# Replacements in a minibinder against a Nitrosococcus polyketide cyclase/dehydrase

The target is a polyketide cyclase/dehydrase from Nitrosococcus.

Target sequence: MVSAQSSIVIVRPVDDVFQFISVNFFQNYPKWSPEVVELEKLSDGPVKVDTLGRQIRNDQGRRTESRFRVTQFEPNRCFSCEGTAQTPFRVIYNFESFDQATKVKFTFELLRVDFFMRPFEKLIEAAIRGGADRVMHNLKGLLEEEATEPSGSAKR

Starting binder sequence: SKLEKMLREFARILAQTDADIDRDREENGGAVSVSKMVDQLLARISKVKDKKSRRIFFASANAPRAFLDDLKAEFGFN

Predicted structure:
């Protein structure tokens, strides 16, 4: 297993942050991951443990499909998914409220890495960390902008 | 043996790449340019004198390149 974490402070109440990322995952995910060109909730009803999803991503002409399942859904504390793509993966969002802000910790895990990839684990970890950092920065921008947006005027 | 010598040479190149990652991370507040690290790895392989070793090392390095491309496509890691 190879994993990396990134964290960021979002100046928003934890209820807003958790709802944006988890409750409204199927509405908002393409906003912080614009490579997602198709996103489908395969389960009926609200997002919960065992909710199934499917996504198609397009990265510069390369299209991929993956399926995932919600594995943790703890309001204002944790939202987690496991994917069933070519390489099994897990993503975990942890939320911690303090003052009028939320600390979000994002963990990405590759659950299996081929034996031949072991010499390159530091490089793979660096790539995952870079991706995690970008997810956190994108989410901060989206959540702080949407909350403070006074109708599309010039931004700070 | 020839194989042992080749494996030690590749291990040294990989250790140099790991050191580059550590240096880049320290110099950039934890951030690492993966494309730069891959370029440096490939540049080191290109300087290997023995043609057969060089060919094998490029083939070995192609697996992580392809894997990183798949990660980027599947998860949006740029």
């Amino acid at each position: 297993m190879v994993s990396a974490q990134s964290s960021i402070v979002i100046v928003r109440p934890v209820d807003d942050v958790f709802q944006f990322i988890s409750v409204n995952f199927f509405q908002n995910y393409p906003k912080w991951s614009p490579e997602v060109v198709e996103l489908e909730k395969l389960s009926d009803g609200p997002v919960k443990v065992d909710t199934l999803g499917r996504q198609i991503r397009n990265d510069q002409g390369r299209r991929t499909e993956s399926r995932f399942r919600v594995t943790q859904f703890e309001p204002n504390r944790c939202f987690s998914c496991e994917g069933t793509a070519q390489t099994p993966f897990r993503v975990i969002y942890n939320f911690e409220s303090f003052d009028q802000a939320t600390k979000v910790k994002f963990t990405f895990e590759l659950l299996r890495v081929d034996f031949f990839m072991r010499p390159f684990e530091k490089l793979i970890e660096a790539a995952i960390r870079g991706g995690a950092d970008r997810v956190m920065h994108n989410l901060k921008g989206l959540l702080e902008e949407e909350a403070t947006e006074p109708s599309g005027s010039a931004k700070r | 043996s020839k194989l042992e010598k080749m494996l030690r040479e590749f291990a040294r190149i990989l250790a140099q790449t790991d050191a580059d990652i550590d240096r880049d991370r320290e110099e950039n507040g934890g951030a690492v340019s993966v494309s730069k690290m891959v370029d440096q790895l490939l540049a080191r392989i290109s300087k290997v004198k023995d043609k057969k070793s060089r060919r094998i090392f490029f083939a070995s390095a192609n697996a992580p390149r392809a894997f990183l491309d798949d990660l980027k496509a599947e998860f949006g890691f740029n």

Every structure and binding outcome described here is a computational prediction, not a measurement.

## N78D

Q: The binder's last residue, Asn78, rests against target Arg134. Is the N78D mutant worth synthesizing for tighter binding?

A: Probably not; predicted binding looks unchanged. Asp78 keeps no stable contact, while binder Gly76 gains a backbone hydrogen bond to Arg134 and binder Val34 reaches target Leu123. The starting design remains the parent, the best design so far, against which the next mutant is judged.

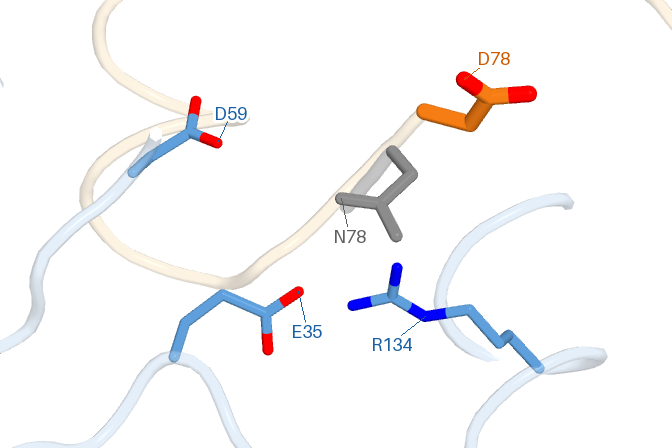
N78D, with the old side chain in gray, the new one in orange, and target Glu35, Asp59 and Arg134 in blue. Here and below, any dashes link polar atoms that lie close in one sampled model; some don't hold up in repeat predictions, and the text doesn't count them.

## M37L

Q: Met37, in binder helix 2, grazes target Leu123. Does M37L compromise binding?

A: No, modelled binding is intact, though no better, so the parent stays. Leu37 settles against Leu123, but binder Val38 loses that residue and binder Val32 loses target Ala126. The gain and losses may cancel.

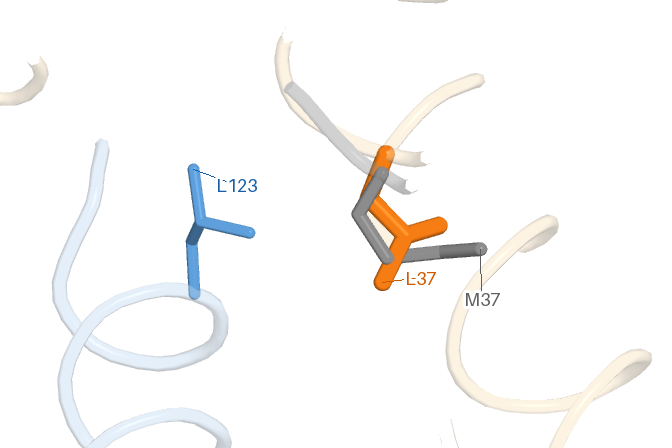
M37L beside target Leu123.

## D22N

Q: Asp22, in binder helix 1, forms a salt bridge with target Lys122. True or false: relative to the parent, D22N would favor binding.

A: False; it is predicted to disfavor binding. Neutral Asn22 only brushes Lys122, and the bridge from binder Arg25 to target Glu125 also disappears. Losing these charge pairs probably outweighs new packing between binder Asp70 and target Arg62.

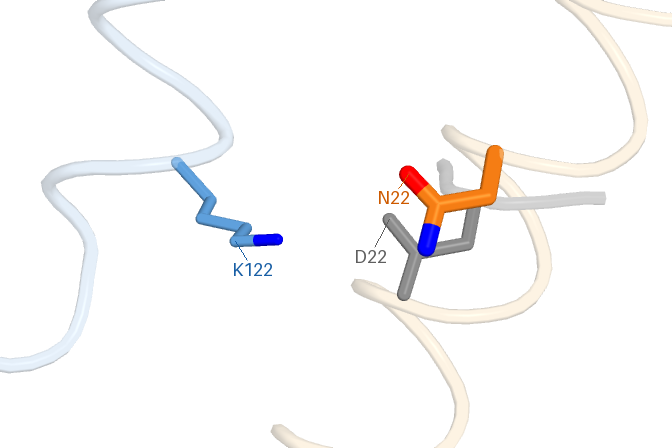
D22N beside target Lys122.

## S33D

Q: Ser33, in a binder loop, has no lasting contact with the target. Would S33D make the binder better?

A: Probably, yes: the prediction improves, and this mutant becomes the parent. Asp33 also stays clear of the target. Binder Val34 gains contact with target Leu123, but it does so without benefit in N78D, so the contacts do not explain the result.

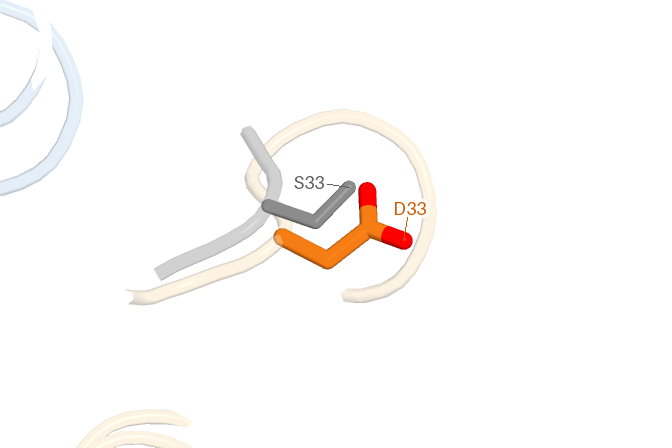
S33D, with no target residue close enough to draw.

## Q16E

Q: Gln16, in binder helix 1, has no regular partner on the target. Any binding benefit from Q16E?

A: No benefit and no harm are predicted, and the parent stays. Glu16 finds no partner either, which may be why the added charge is tolerated.

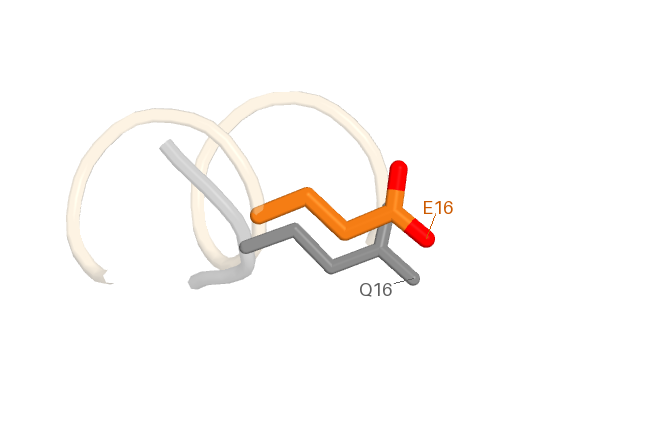
Q16E, with no target residue near enough to show.

## A61L

Q: Ala61, in binder helix 3, lightly touches target Phe120. Is A61L worth synthesizing for tighter binding?

A: No, it is expected to bind worse. Leu61 presses against Phe120, but binder Leu41 loses that ring, and binder Val34 and Phe77 lose target Leu123 and Ile128, respectively. The larger side chain seems to win its contact by disturbing the wider fit.

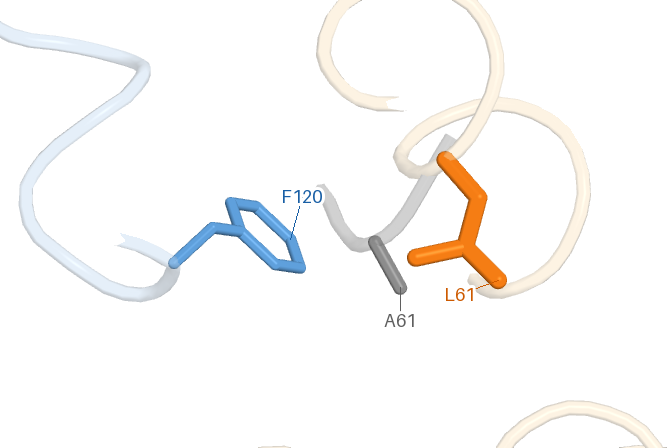
A61L beside target Phe120.

## F77T

Q: Phe77, in the binder's terminal loop, lies against target Phe108, Ile128 and Gly131. Does F77T compromise binding?

A: Yes, predicted binding is compromised. Thr77 only skims target Glu35 and Arg134, and nearby contacts shift: binder Phe75, for example, trades target Phe89 for Phe106 and Ile128. A small polar residue probably cannot cover the hydrophobic patch that the ring occupies.

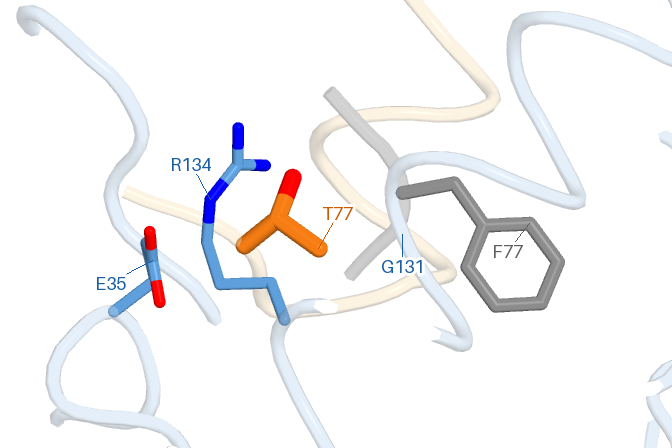
F77T, with the old binder laid onto the new pose, near target Glu35, Gly131 and Arg134.

## P64G

Q: Pro64, in binder helix 3, sits against target Met117 and Phe120. True or false: relative to the parent, P64G would favor binding.

A: True, and the predicted gain is large, so P64G joins S33D in the parent. Gly64 hardly reaches either residue. Binder Leu14 gains target Pro119 and binder Phe77 gains target Ala127, although binder Val34 loses target Leu123. Removing the rigid proline ring may relax the helix or make room for the surfaces to settle together.

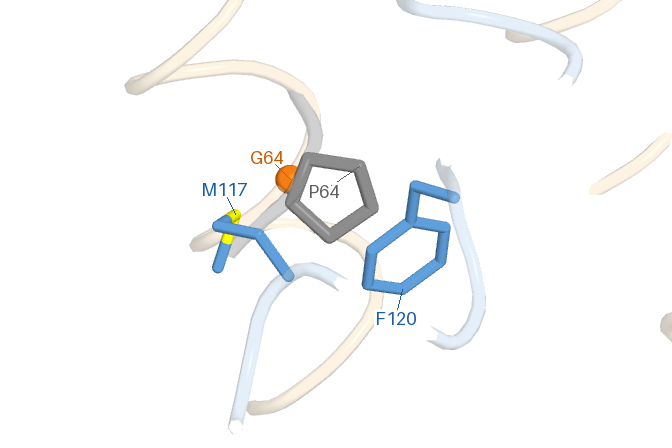
P64G beside target Met117 and Phe120.

## D69S

Q: Asp69, in binder helix 3, just reaches target Arg62. Would D69S make the binder better?

A: Probably not; the prediction looks unchanged, and the parent keeps Asp69. Ser69 hydrogen-bonds to Arg62, perhaps making up for the loss of a loose charge attraction.

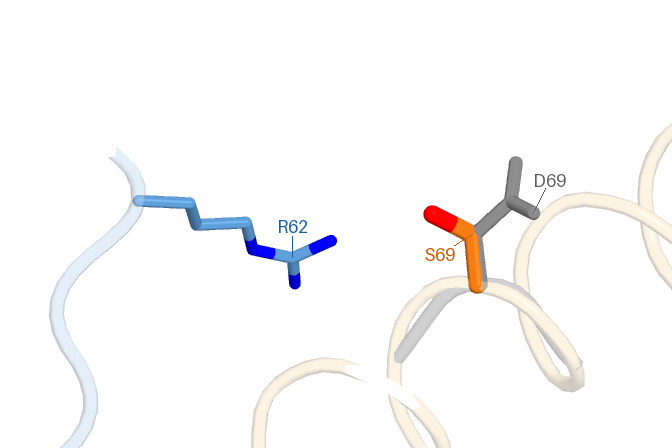
D69S beside target Arg62.

## F10V

Q: Phe10, in binder helix 1, makes glancing contact with target Phe120. Any binding benefit from F10V?

A: None; it is a predicted liability. Val10 has no consistent target contact, and binder Leu14 and Val38 lose target Phe120 and Leu123, respectively. Phe10 may matter mainly by holding other binder side chains in place.

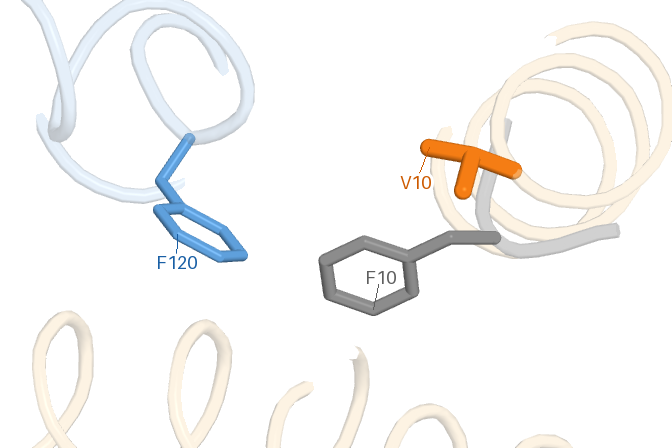
F10V with target Phe120.

## F75I

Q: Phe75, in binder helix 3, nestles against Phe89 and Phe108 on the target's strands. Is F75I worth synthesizing for tighter binding?

A: No, it is predicted to bind worse. Ile75 keeps Phe108 but loses Phe89, and the salt bridge from binder Lys72 to target Asp59 breaks. Isoleucine is also hydrophobic, so the ring's reach and flat shape probably matter in this aromatic cluster.

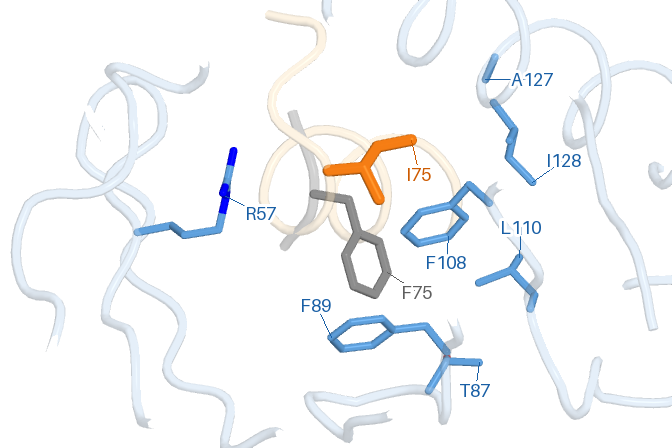
F75I among target residues including Phe89, Phe108, Leu110 and Ile128.

## L41V

Q: Leu41, in binder helix 2, leans on target Phe120. Does L41V compromise binding?

A: Yes, modelled binding weakens. Val41 no longer holds a target contact, and binder Val38 loses target Leu123. Valine is probably too short to span the gap, and its branching near the backbone also suits helices less well.

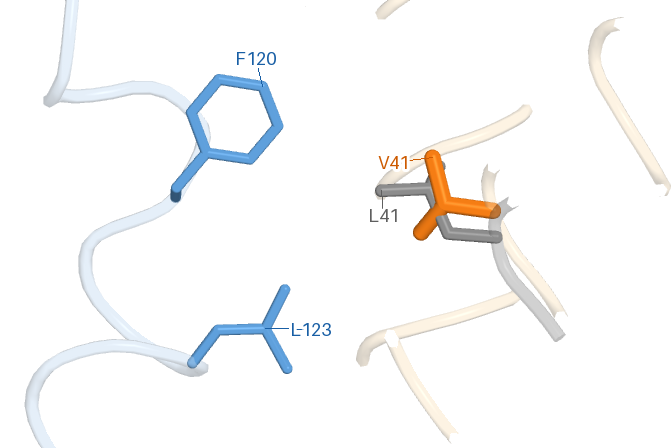
L41V with target Phe120 and Leu123.

## D70W

Q: Asp70, in binder helix 3, makes a salt bridge with target Arg62. True or false: relative to the parent, D70W would favor binding.

A: False; predicted binding is far worse. Trp70 lies against target Gln86 and Thr87 and hydrogen-bonds to Gln86, but gives up the bridge. Other losses include binder Lys72's bridge to target Asp59 and binder Ala73's backbone hydrogen bond to target Thr64. The new contacts apparently cannot repay the lost charge pairing.

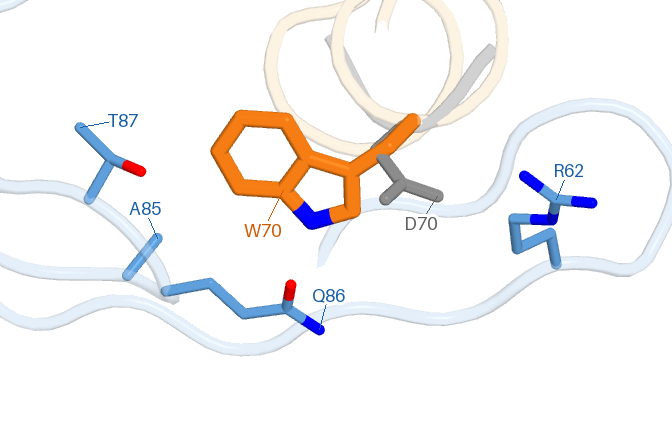
D70W with target Arg62, Ala85, Gln86 and Thr87.

## L14Y

Q: Leu14, in binder helix 1, meets Pro119 and Phe120 in a target loop. Would L14Y make the binder better?

A: Probably not; the prediction looks worse. Tyr14 keeps both partners, binder Phe10 gains Pro119, and binder Arg25 is no longer near the like charge of target Arg129. These changes look harmless or helpful, so they leave the decline unexplained.

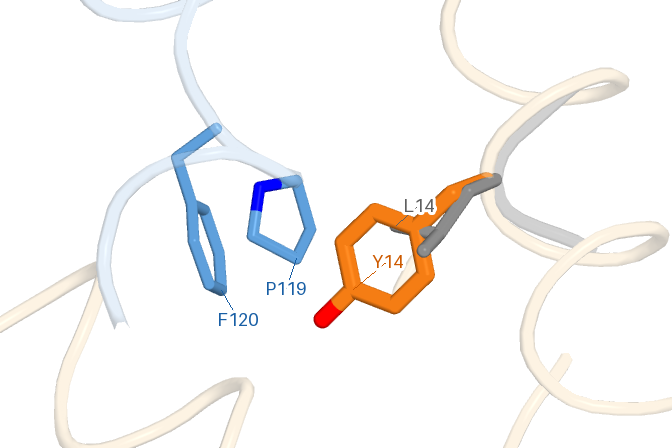
L14Y beside target Pro119 and Phe120.

## I21E

Q: Ile21, in binder helix 1, fits against target Lys122 and Leu123. Any binding benefit from I21E?

A: None; it is a severe predicted liability. The mutant cannot be placed reliably on the target, so its contacts are unknown. Although glutamate could in principle pair with Lys122, burying a charge beside Leu123 probably costs much more.

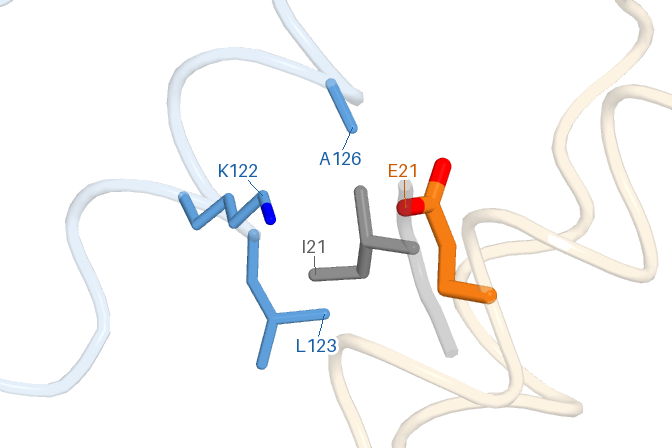
I21E with target Lys122, Leu123 and Ala126.

## E74Q

Q: Glu74, in binder helix 3, touches target Thr64, Ala85 and Gln86. It hydrogen-bonds to the Gln86 backbone and, through its own backbone, to target Arg57. Is E74Q worth synthesizing for tighter binding?

A: Probably not; computed binding looks unchanged, and the parent stays. Gln74 loses Thr64, keeps the rest and adds a hydrogen bond to the backbone of target Thr87. Hydrogen bonding seems to matter more here than charge.

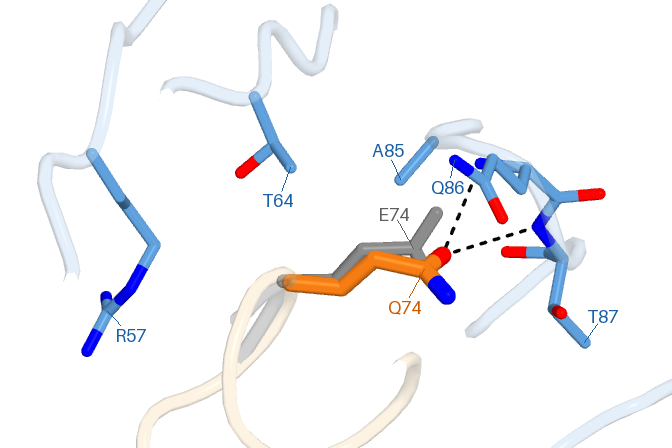
E74Q among target Arg57, Thr64, Ala85, Gln86 and Thr87.

## G64W

Q: Gly64, in binder helix 3, only brushes target Met117 and Phe120. Does G64W compromise binding?

A: Yes, predicted binding suffers greatly. Trp64 contacts both, plus target Leu123 and Ile124, but binder Val38 loses Leu123, binder Leu68 loses Ile124, and binder Lys72 loses its bridge to target Asp59. With glycine far ahead of both proline and tryptophan, bulk here probably obstructs the surrounding fit.

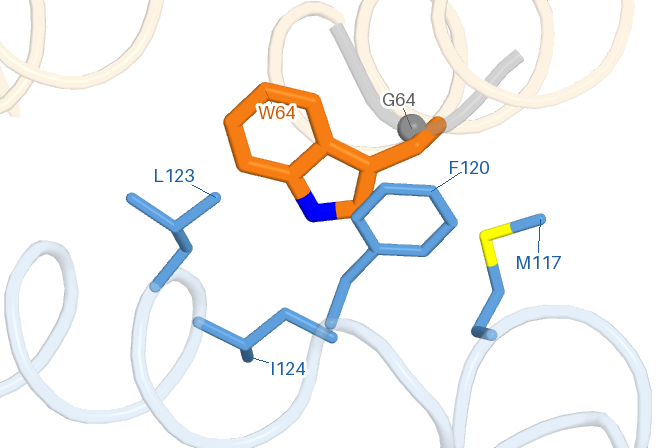
G64W with target Met117, Phe120, Leu123 and Ile124.

## F67N

Q: Phe67, in binder helix 3, covers target Leu110, Met117 and Ile124. True or false: relative to the parent, F67N would favor binding.

A: False; it is expected to disfavor binding strongly. Asn67 retains only Met117. A short polar amide is probably a poor substitute for a large ring on this hydrophobic surface.

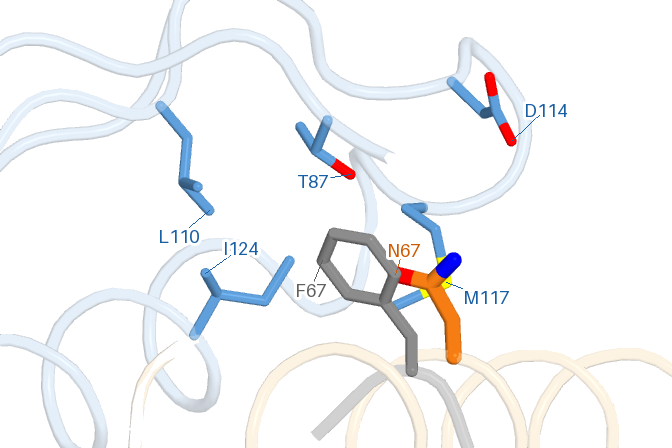
F67N among target Thr87, Leu110, Asp114, Met117 and Ile124.

## A73Y

Q: Ala73, in binder helix 3, touches target Arg62, and its backbone hydrogen-bonds to target Thr64. Would A73Y make the binder better?

A: Probably not; it looks worse in the prediction. Tyr73 keeps both interactions and reaches target Asp59, while binder Lys72 loses its salt bridge to that residue. The ring may crowd out a more useful charge pair.

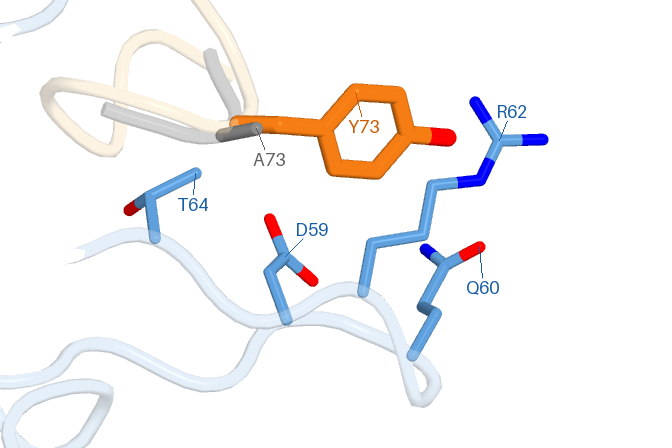
A73Y with target Asp59, Gln60, Arg62 and Thr64.

## The design with S33D and P64G

The best design overall carries S33D and P64G. It is predicted to be far better than the starting binder, and its interface is modelled with confidence.

Final binder sequence: SKLEKMLREFARILAQTDADIDRDREENGGAVDVSKMVDQLLARISKVKDKKSRRIFFASANAGRAFLDDLKAEFGFN

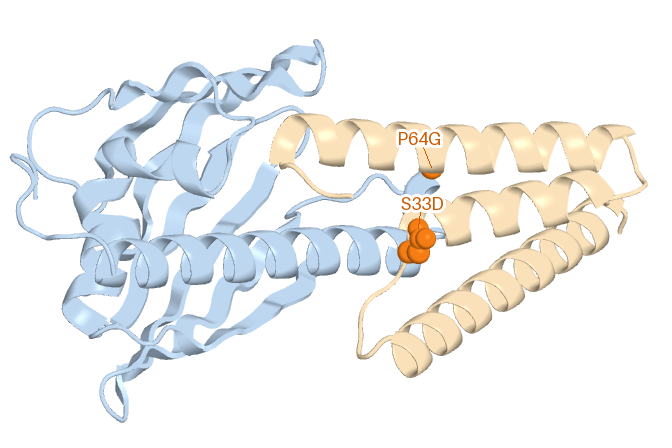
The final complex, with the target in pale blue, the binder in pale orange, and the S33D and P64G replacements as orange spheres.

## What this target wants from a binder

The predictions favor closely fitted hydrophobic side chains. Binder Phe67 covers target Leu110, Met117 and Ile124, while binder Phe75 and Phe77 together cover target Phe89, Phe108, Ala127 and Ile128; each ring outperforms its smaller replacement. Around target Phe120 and Leu123, the binder does best keeping Phe10, Leu14, Ile21 and Leu41. A charge at position 21 or a small polar residue at 67 is especially costly.

They also favor acidic binder residues at 22 and 70, facing target Lys122 and Arg62. The bridge from binder Lys72 to target Asp59 vanishes in several poorer mutants, though no replacement tests it directly. Aspartate is preferred to serine at binder position 33, for unclear reasons, and the replacements tried at 16, 37, 69, 74 and 78 make little difference.

Finally, the predictions favor small residues at several places in binder helix 3: glycine at 64 above all, and alanine at 61 and 73. Bulky side chains are best avoided there, since those tried gain contacts of their own while others are lost across the interface.